The target was a DUF3887 domain-containing protein from an unclassified Geomicrobium.

Target sequence: MKHWVLIGIVTSLLLTGCQEQGSVNLSEAERFIDRMQSGEFKEAAEQISVDLKAHISPELIEDAWVTANERYGNVLQYDYVNTKFEDGFETIYFHGTVTDMQRLVSVSFNEQDDVIGFHFTHEE

Starting minibinder sequence: NIFEITEDEVDDLMNEFIYIYMRLFSKLKQQGMSSKEIYKMLSPFFKEIMRILKRLRKEFKKRKQ

The predicted pose of the binder on its target:
């Protein structure tokens, strides 16, 4: 067996492993935020776990999002910060910058990759 | 003063409550309770708290006009 083929296989496995340790649901978290920013609250609500949809309506998501924007301004860009795995949940954190303040947004996922939490806070 | 609640604090409490509720629901589900049992147990509490917070927010908006 050629030496170069073995090196290529090992390198490919390492790159794949490193990529998977970052975040499982980063794209879905970004999509959830983008939908709220675009006023697509029905679409954002579809990402919510079916178990929670009876309580977490599109209207509730809209109210939470609009209220945060009224107090802290509209954020034009959210930047990924960190991912934490706690109690079988994945929480993905973002910072958004407006004028004199940092918006803190997190989106949490269960093992079925459904949204089971969102949190909008701020820091000065 | 611990009895002074501002409009911003009401908005923050609403966001925190929604977050805590979703986490509590999901933890109970993870521990083996059915969604039906969790909903039946928590729904009246969730609805009442949301009603109170929305009323407080509405009251503070009227006073700012």
């Amino acid at each position: 067996m050629k030496h170069w083929v073995l090196i290529g296989i090992v390198t490919s496995l390492l790159l794949t492993g490193c990529q998977e340790q970052g975040s499982v649901n980063l794209s879905e978290a970004e999509r959830f935020i983008d939908r709220m920013q675009s006023g697509e609250f029905k679409e954002a609500a579809e990402q919510i776990s079916v178990d929670l949809k009876a309580h977490i309506s599109p209207e509730l998501i809209e109210d939470a999002w609009v209220t945060a924007n009224e107090r802290y301004g509209n954020v034009l860009q959210y930047d990924y910060v960190n991912t934490k795995f706690e109690d079988g949940f994945e929480t993905i954190y973002f910072h958004g910058t407006v004028t004199d303040m940092q918006r803190l947004v997190s989106v949490s996922f269960n093992e079925q990759d459904d949204v089971i939490g969102f949190h909008f806070t701020h820091e000065e | 003063n611990i009895f002074e609640i501002t409009e911003d604090e009401v908005d923050d409490l609403m966001n925190e409550f929604i977050y805590i509720y979703m986490r509590l629901f999901s933890k109970l589900k993870q521990q083996g309770m059915s969604s039906k049992e969790i909903y039946k147990m928590l729904s009246p509490f969730f609805k009442e708290i949301m009603r109170i917070l929305k009323r407080l927010r509405k009251e503070f908006k009227k006073r700012k006009q």

Nothing was measured in a laboratory; all structures and binding outcomes here are a model's predictions.

## Mutant 1: Met14→Phe

Met14, in the binder's first helix, only grazed target Asp63. Next to the starting design, the Met14→Phe mutant was predicted to bind better, and it became the template for further swaps. The ring lay against target Asp63, Ala64 and Thr67, probably covering that helical surface more fully than the flexible methionine had.

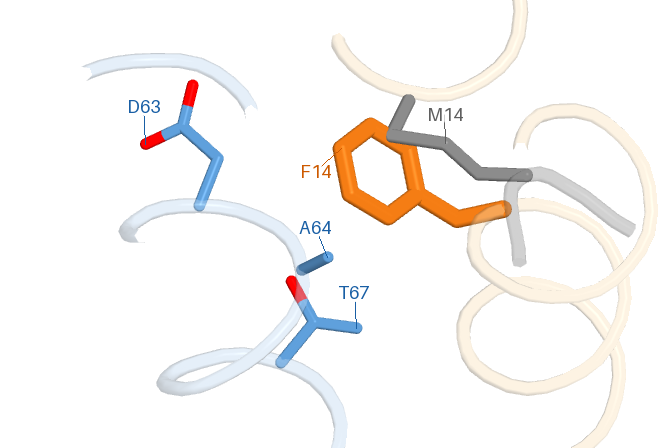
Met14→Phe, with the old side chain in gray, the new one in orange and target Asp63, Ala64 and Thr67 in blue. In every panel, a dashed line is a polar contact in that particular model; only those that persist from model to model count as bonds in the text.

## Mutant 2: Tyr21→Phe

Binder Tyr21, in helix 1, rested on target Ile56. With Tyr21→Phe, the binder was expected to bind as before, and the template stood. Phenylalanine kept that contact and also met target His55, suggesting that the hydroxyl contributed little.

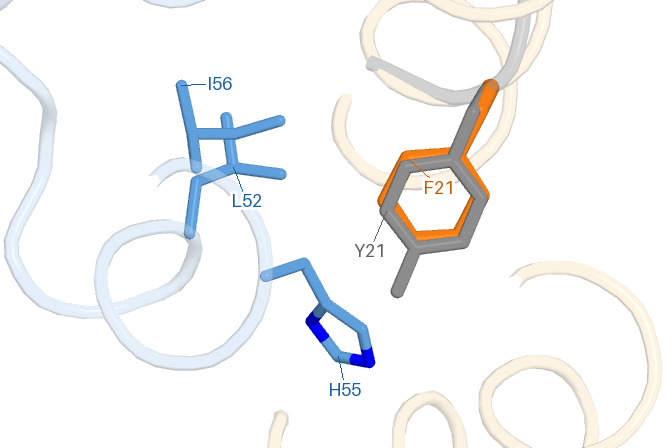
Tyr21→Phe beside target Leu52, His55 and Ile56.

## Mutant 3: Glu4→Gly, Ile18→Tyr, Ser35→Ala

The binder's loop residue Glu4 had no lasting target contact. Its Ile18, in helix 1, sat against target Leu60 and Phe118, and its Ser35, in helix 2, hydrogen-bonded to target Asp51.

This mutant was dropped, as its predicted binding was far worse. The model could not place it reliably on the target. A bulky, polar-tipped tyrosine may have fitted poorly against the hydrophobic patch, but none of the three swaps was tested alone.

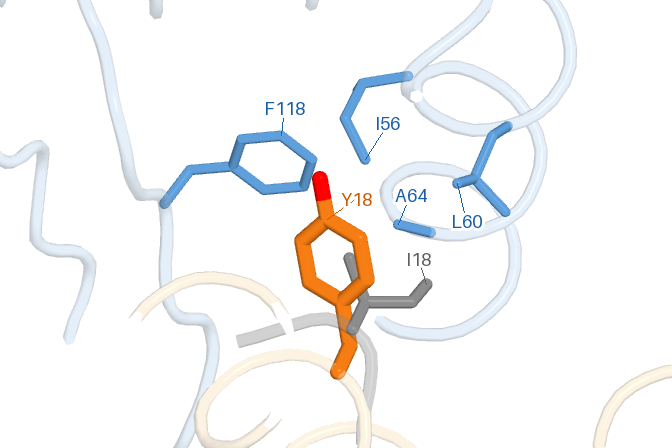
Ile18→Tyr, laid onto the earlier design's pose, with target Ile56, Leu60, Ala64 and Phe118.

## Mutant 4: Arg23→Leu, Lys29→Ile, Arg57→Tyr

In binder helix 1, Arg23 skimmed the target's strands, and Lys29 formed a salt bridge with target Asp51. In helix 2, Arg57 hydrogen-bonded to target Thr67 and paired with target Glu70.

All told, the mutant was predicted to bind about as well as the template, and it was set aside. Leu23 met target Phe89, Ile29 still leaned on target Asp51, and Tyr57 hardly reached target Thr67. The salt bridges went, as did binder Ser35's hydrogen bond. Either these polar links mattered little or new nonpolar packing offset their loss.

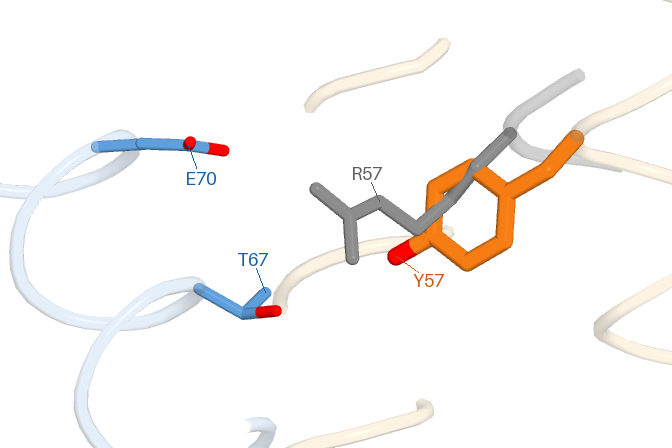
Arg57→Tyr near target Thr67 and Glu70.

## Mutant 5: Phe25→Trp, Tyr39→Leu

Phe25, in binder helix 1, lay across target Asp51, Leu52 and His55, and Tyr39 reached the same histidine from helix 2. Compared with the template, the double mutant had worse predicted binding and was discarded. Both new side chains kept the old partners, so the contacts did not explain the decline or show which swap caused it.

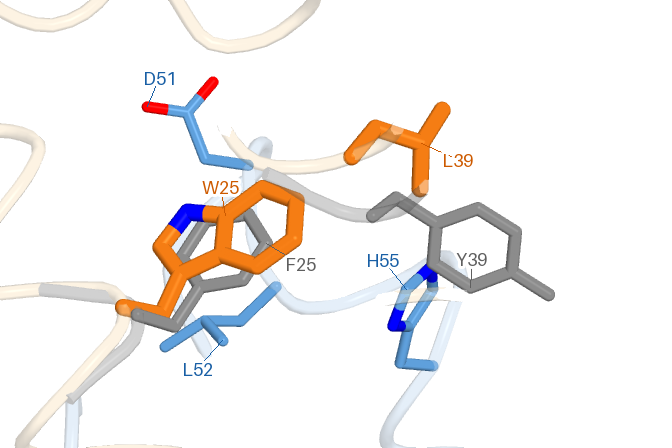
Phe25→Trp and Tyr39→Leu with target Asp51, Leu52 and His55.

## Mutant 6: Asn15→Asp, Phe25→Thr, Lys27→Arg

All three swaps fell in binder helix 1. Asn15 touched target Phe120, Phe25 covered target Asp51, Leu52 and His55, and Lys27 paired with target Asp87 while resting on target Phe89.

With these swaps, modelled binding stayed much as before, and the template was retained. Asp15 hydrogen-bonded to the target's Thr121 and Phe120 backbone. Thr25 reached only target Leu52, and Arg27 kept its neighbours but lost the salt bridge. The new hydrogen bonds may have balanced those losses.

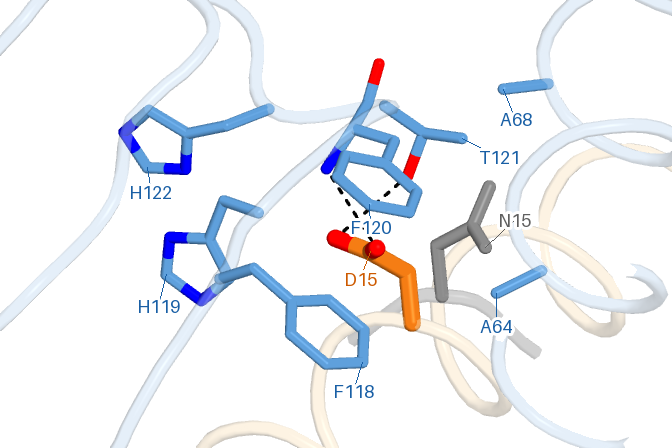
Asn15→Asp with target Ala64, Ala68 and the stretch from Phe118 to His122.

## Mutant 7: Lys29→Glu

Lys29, in binder helix 1, held its positive charge against target Asp51. The Lys29→Glu mutant was one to drop, with weaker computed binding. Glutamate put a negative charge beside the aspartate, and binder Ser35 lost its hydrogen bond there. Since mutant 4 had tolerated a neutral isoleucine, repulsion seemed a likelier cause than the missing salt bridge alone.

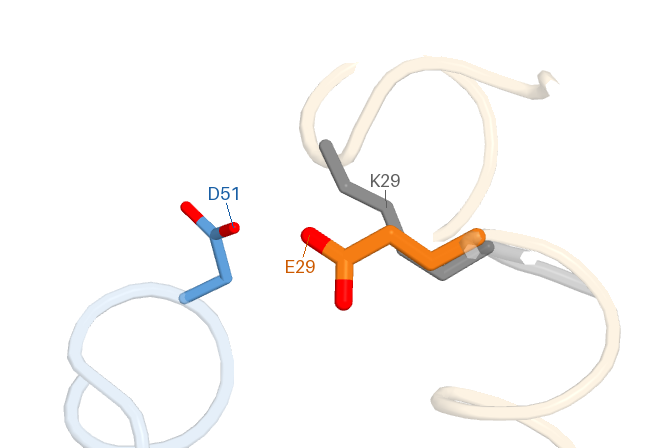
Lys29→Glu next to target Asp51.

## Mutant 8: Met22→Ile

Met22 reached from binder helix 1 to target Ile56, Ile116, Gly117 and Phe118. Overall, the Met22→Ile mutant was predicted to bind far more weakly and was rejected. No dependable bound arrangement emerged. Both residues are hydrophobic, so shape was the likely problem: methionine's long, flexible chain can thread between the target's helix and strand, whereas isoleucine is shorter and branches near the backbone.

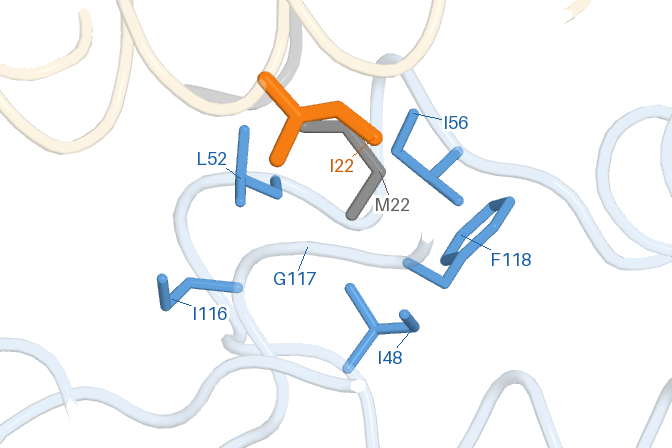
Met22→Ile among target Ile48, Leu52, Ile56, Ile116, Gly117 and Phe118.

## Mutant 9: Asp11→Thr

Asp11, in binder helix 1, touched target Thr67 and Arg71 and lay near the like charge of target Glu70. Set beside the template, the Asp11→Thr mutant was expected to bind about equally well, and it was not adopted. Threonine kept the packing without the charge, while binder Arg57 lost its salt bridge to target Glu70. Any relief from repulsion was apparently small or cancelled out.

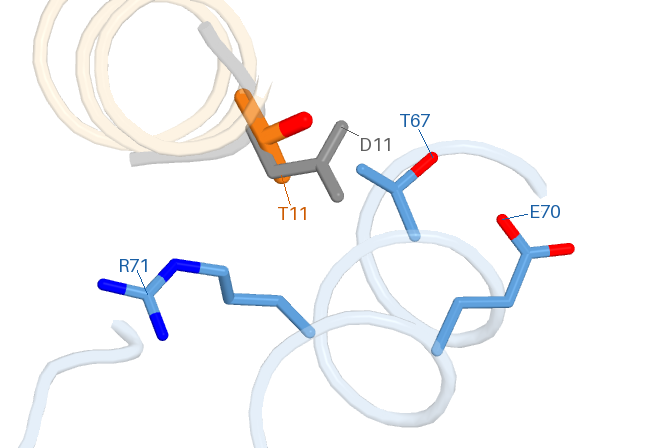
Asp11→Thr with target Thr67, Glu70 and Arg71.

## Mutant 10: Asp12→Leu, Ser35→Asp

Asp12, in binder helix 1, formed a salt bridge with target Arg71 and a hydrogen bond with target Tyr72. Ser35, in helix 2, hydrogen-bonded to target Asp51.

Carrying both swaps, the binder was predicted to bind less readily, so neither was kept. Leu12 touched target Arg71 and Thr121 but could not replace the polar links, and Asp35 brought a like charge close to target Asp51. Either change could have accounted for the decline.

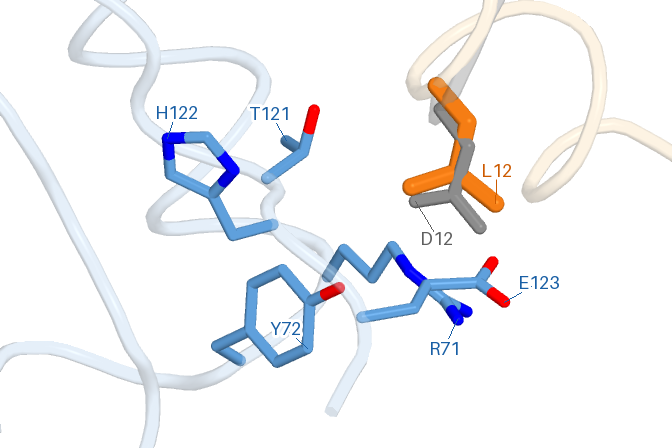
Asp12→Leu near target Arg71, Tyr72 and Thr121.

## Mutant 11: Arg23→His

Arg23, in binder helix 1, made only glancing contact with target Phe89, Thr91, Ser108 and Ile116. Arg23→His brought no predicted gain or loss, and the template stood. Histidine merely brushed target Ile116. Together with the leucine in mutant 4, this suggested a permissive position at the rim of the interface.

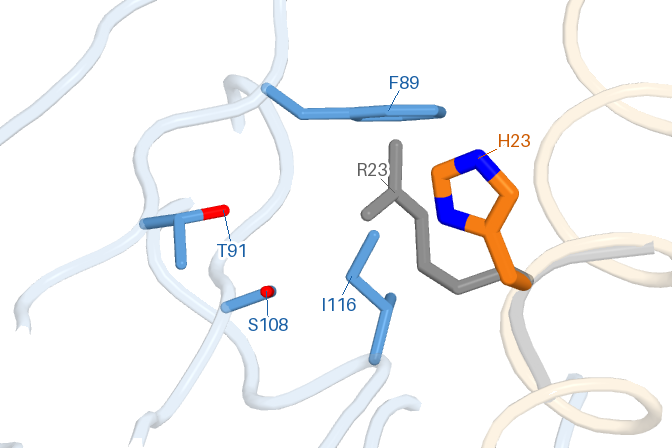
Arg23→His with target Phe89, Thr91, Ser108 and Ile116.

## Mutant 12: Asn15→Val

The polar Asn15, in binder helix 1, sat against target Phe120. On balance, the Asn15→Val mutant was computed to bind more strongly, and it became the template. Valine kept that contact and added target Thr67, while binder Phe14 reached target Leu60. A nonpolar side chain probably suited the aromatic neighbour better than an amide with no hydrogen bond to the target.

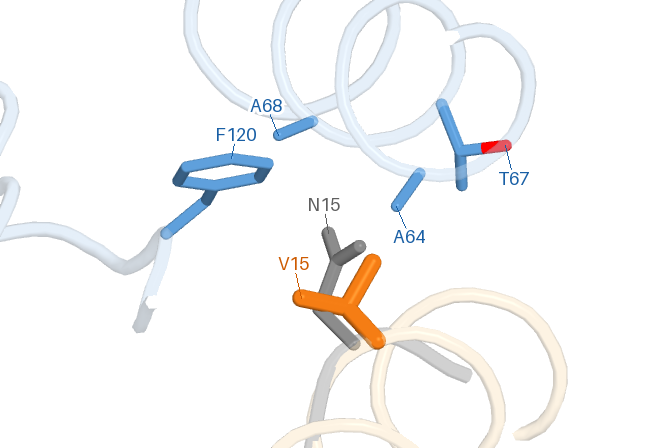
Asn15→Val among target Ala64, Thr67, Ala68 and Phe120.

## Mutant 13: Asp11→Met, Gln30→Lys

Early in binder helix 1, Asp11 lay on target Thr67 and Arg71. At the far end, Gln30 touched target Asp87 and Phe89 and hydrogen-bonded to the aspartate's backbone.

Next to the template, this mutant was predicted to bind better, and both swaps were carried forward. Met11 kept the same partners, while Lys30 stayed on target Phe89 and traded the hydrogen bond for a salt bridge with target Glu111. The new charge pair, the nonpolar methionine or both may have helped.

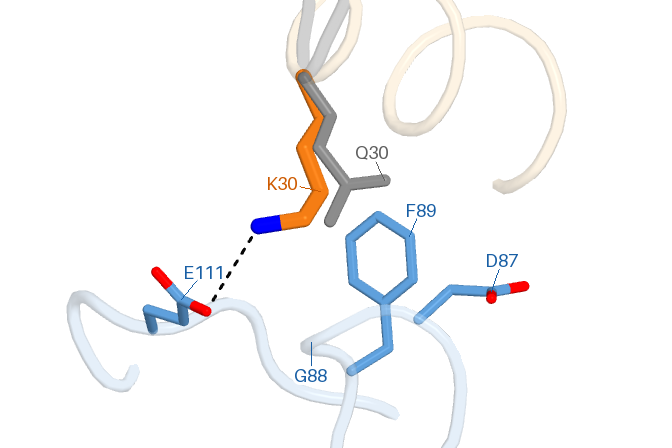
Gln30→Lys with target Asp87, Gly88, Phe89 and Glu111.

## Mutant 14: Val15→Leu, Tyr39→Ser, Arg57→Lys

Val15, in binder helix 1, touched target Thr67, Ala68 and Phe120. In helix 2, Tyr39 leaned on target His55, and Arg57 now paired with target Asp63 while hydrogen-bonding to target Thr67.

With the three swaps, the binder was expected to bind more readily, and it became the template. Leu15 extended to target Ala64, binder Ser39 and Ser43 hydrogen-bonded to target His55, and Lys57 kept the hydrogen bond without the salt bridge. Fuller packing by leucine and polar partners for the histidine were both plausible causes, but their effects could not be separated.

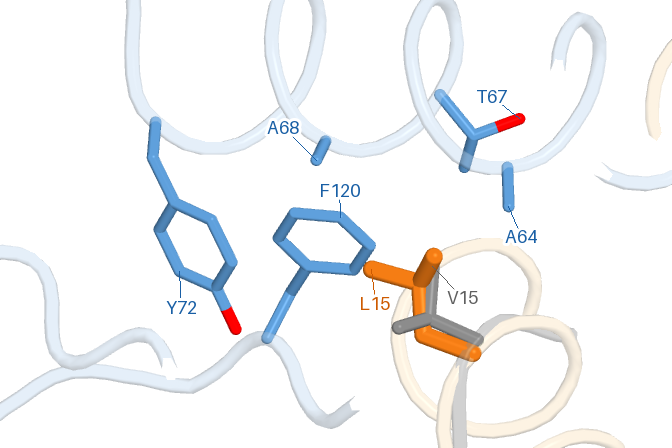
Val15→Leu among target Ala64, Thr67, Ala68, Tyr72 and Phe120.

## Mutant 15: Tyr21→Phe, Ser35→Asn, Ser39→His

Tyr21, in binder helix 1, rested on target His55 and Ile56. In helix 2, Ser35 and Ser39 hydrogen-bonded to target Asp51 and His55, respectively.

The mutant neither gained nor lost appreciably in modelled binding and was left aside. Phe21 and Asn35 preserved the old contacts, whereas His39 lay against target His55 without a hydrogen bond. Binder Phe46 also met that histidine, so packing may have stood in for the lost bond.

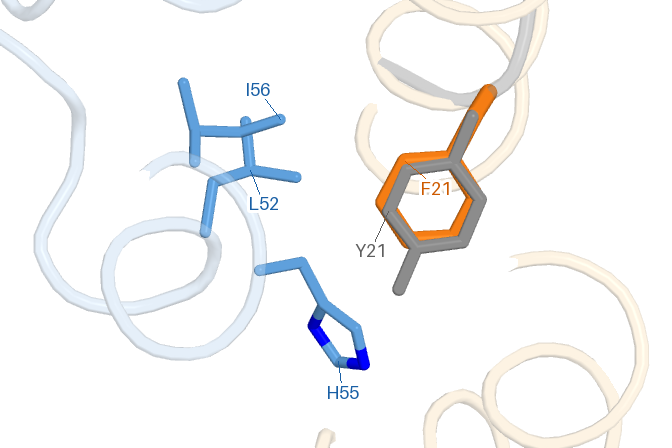
Tyr21→Phe with target Leu52, His55 and Ile56.

## Mutant 16: Phe25→Tyr

Phe25, in binder helix 1, still covered target Asp51, Leu52 and His55. All told, the Phe25→Tyr mutant was predicted to bind much like the template, which was kept. Tyrosine preserved the packing and added a hydrogen bond to the backbone of target Asp51. That bond may only have repaid the cost of taking the hydroxyl out of water.

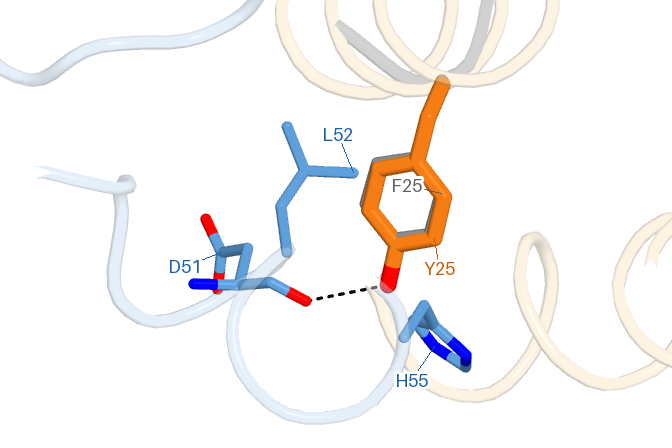
Phe25→Tyr beside target Asp51, Leu52 and His55.

## The resulting design

Mutant 14 was the best overall, with a confidently modelled interface and far better predicted binding than the starting design. Relative to the start, it carried Asp11→Met, Met14→Phe, Asn15→Leu, Gln30→Lys, Tyr39→Ser and Arg57→Lys.

Final sequence: NIFEITEDEVMDLFLEFIYIYMRLFSKLKKQGMSSKEISKMLSPFFKEIMRILKRLKKEFKKRKQ

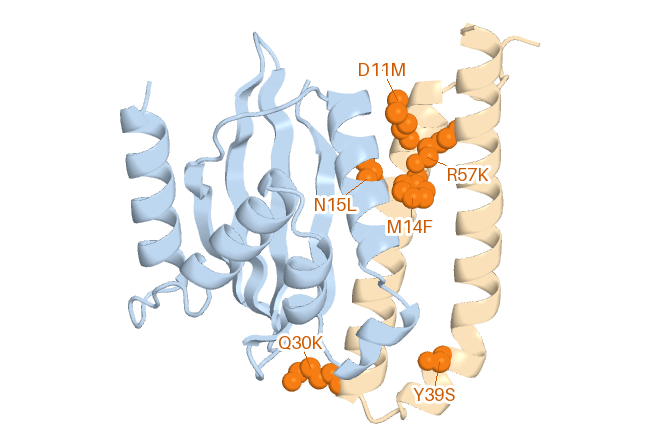
The whole final complex, with the target in pale blue, the binder in pale orange and the side chains that differ from the start as orange spheres.

## What the predictions favored

The predictions favored a hydrophobic face on binder helix 1, laid across the target's helices and its strand from Ile116 to Phe120. Single swaps supported phenylalanine at binder position 14, an aliphatic side chain at 15 and the unbranched methionine at 22. Valine helped by itself at 15, while leucine arrived with other swaps. Binder Ile18 and rings at 21 and 25 completed the face, with phenylalanine and tyrosine serving about equally at either ring position.

Around that core, the best design matched the target's polar groups. Binder Asp8 and Asp12 paired with target Arg71, and binder Glu16 hydrogen-bonded to target His119. Binder Lys27, Lys29, Lys30, Lys54 and Lys61 met target Asp87, Asp51, Glu111, Asp63 and Glu70, respectively. Binder serines at 35, 39 and 43 supplied neutral hydrogen bonds to target Asp51 and His55, while position 23 appeared tolerant of substitution.

The predictions argued most clearly against isoleucine at binder position 22 and a negative charge at 29, beside target Asp51. Tyrosine at binder position 18, leucine at 12 or 39, tryptophan at 25, glycine at 4, and aspartate or alanine at 35 also appeared in poorer designs, but only in combination, so each remained a suspect rather than an established cause.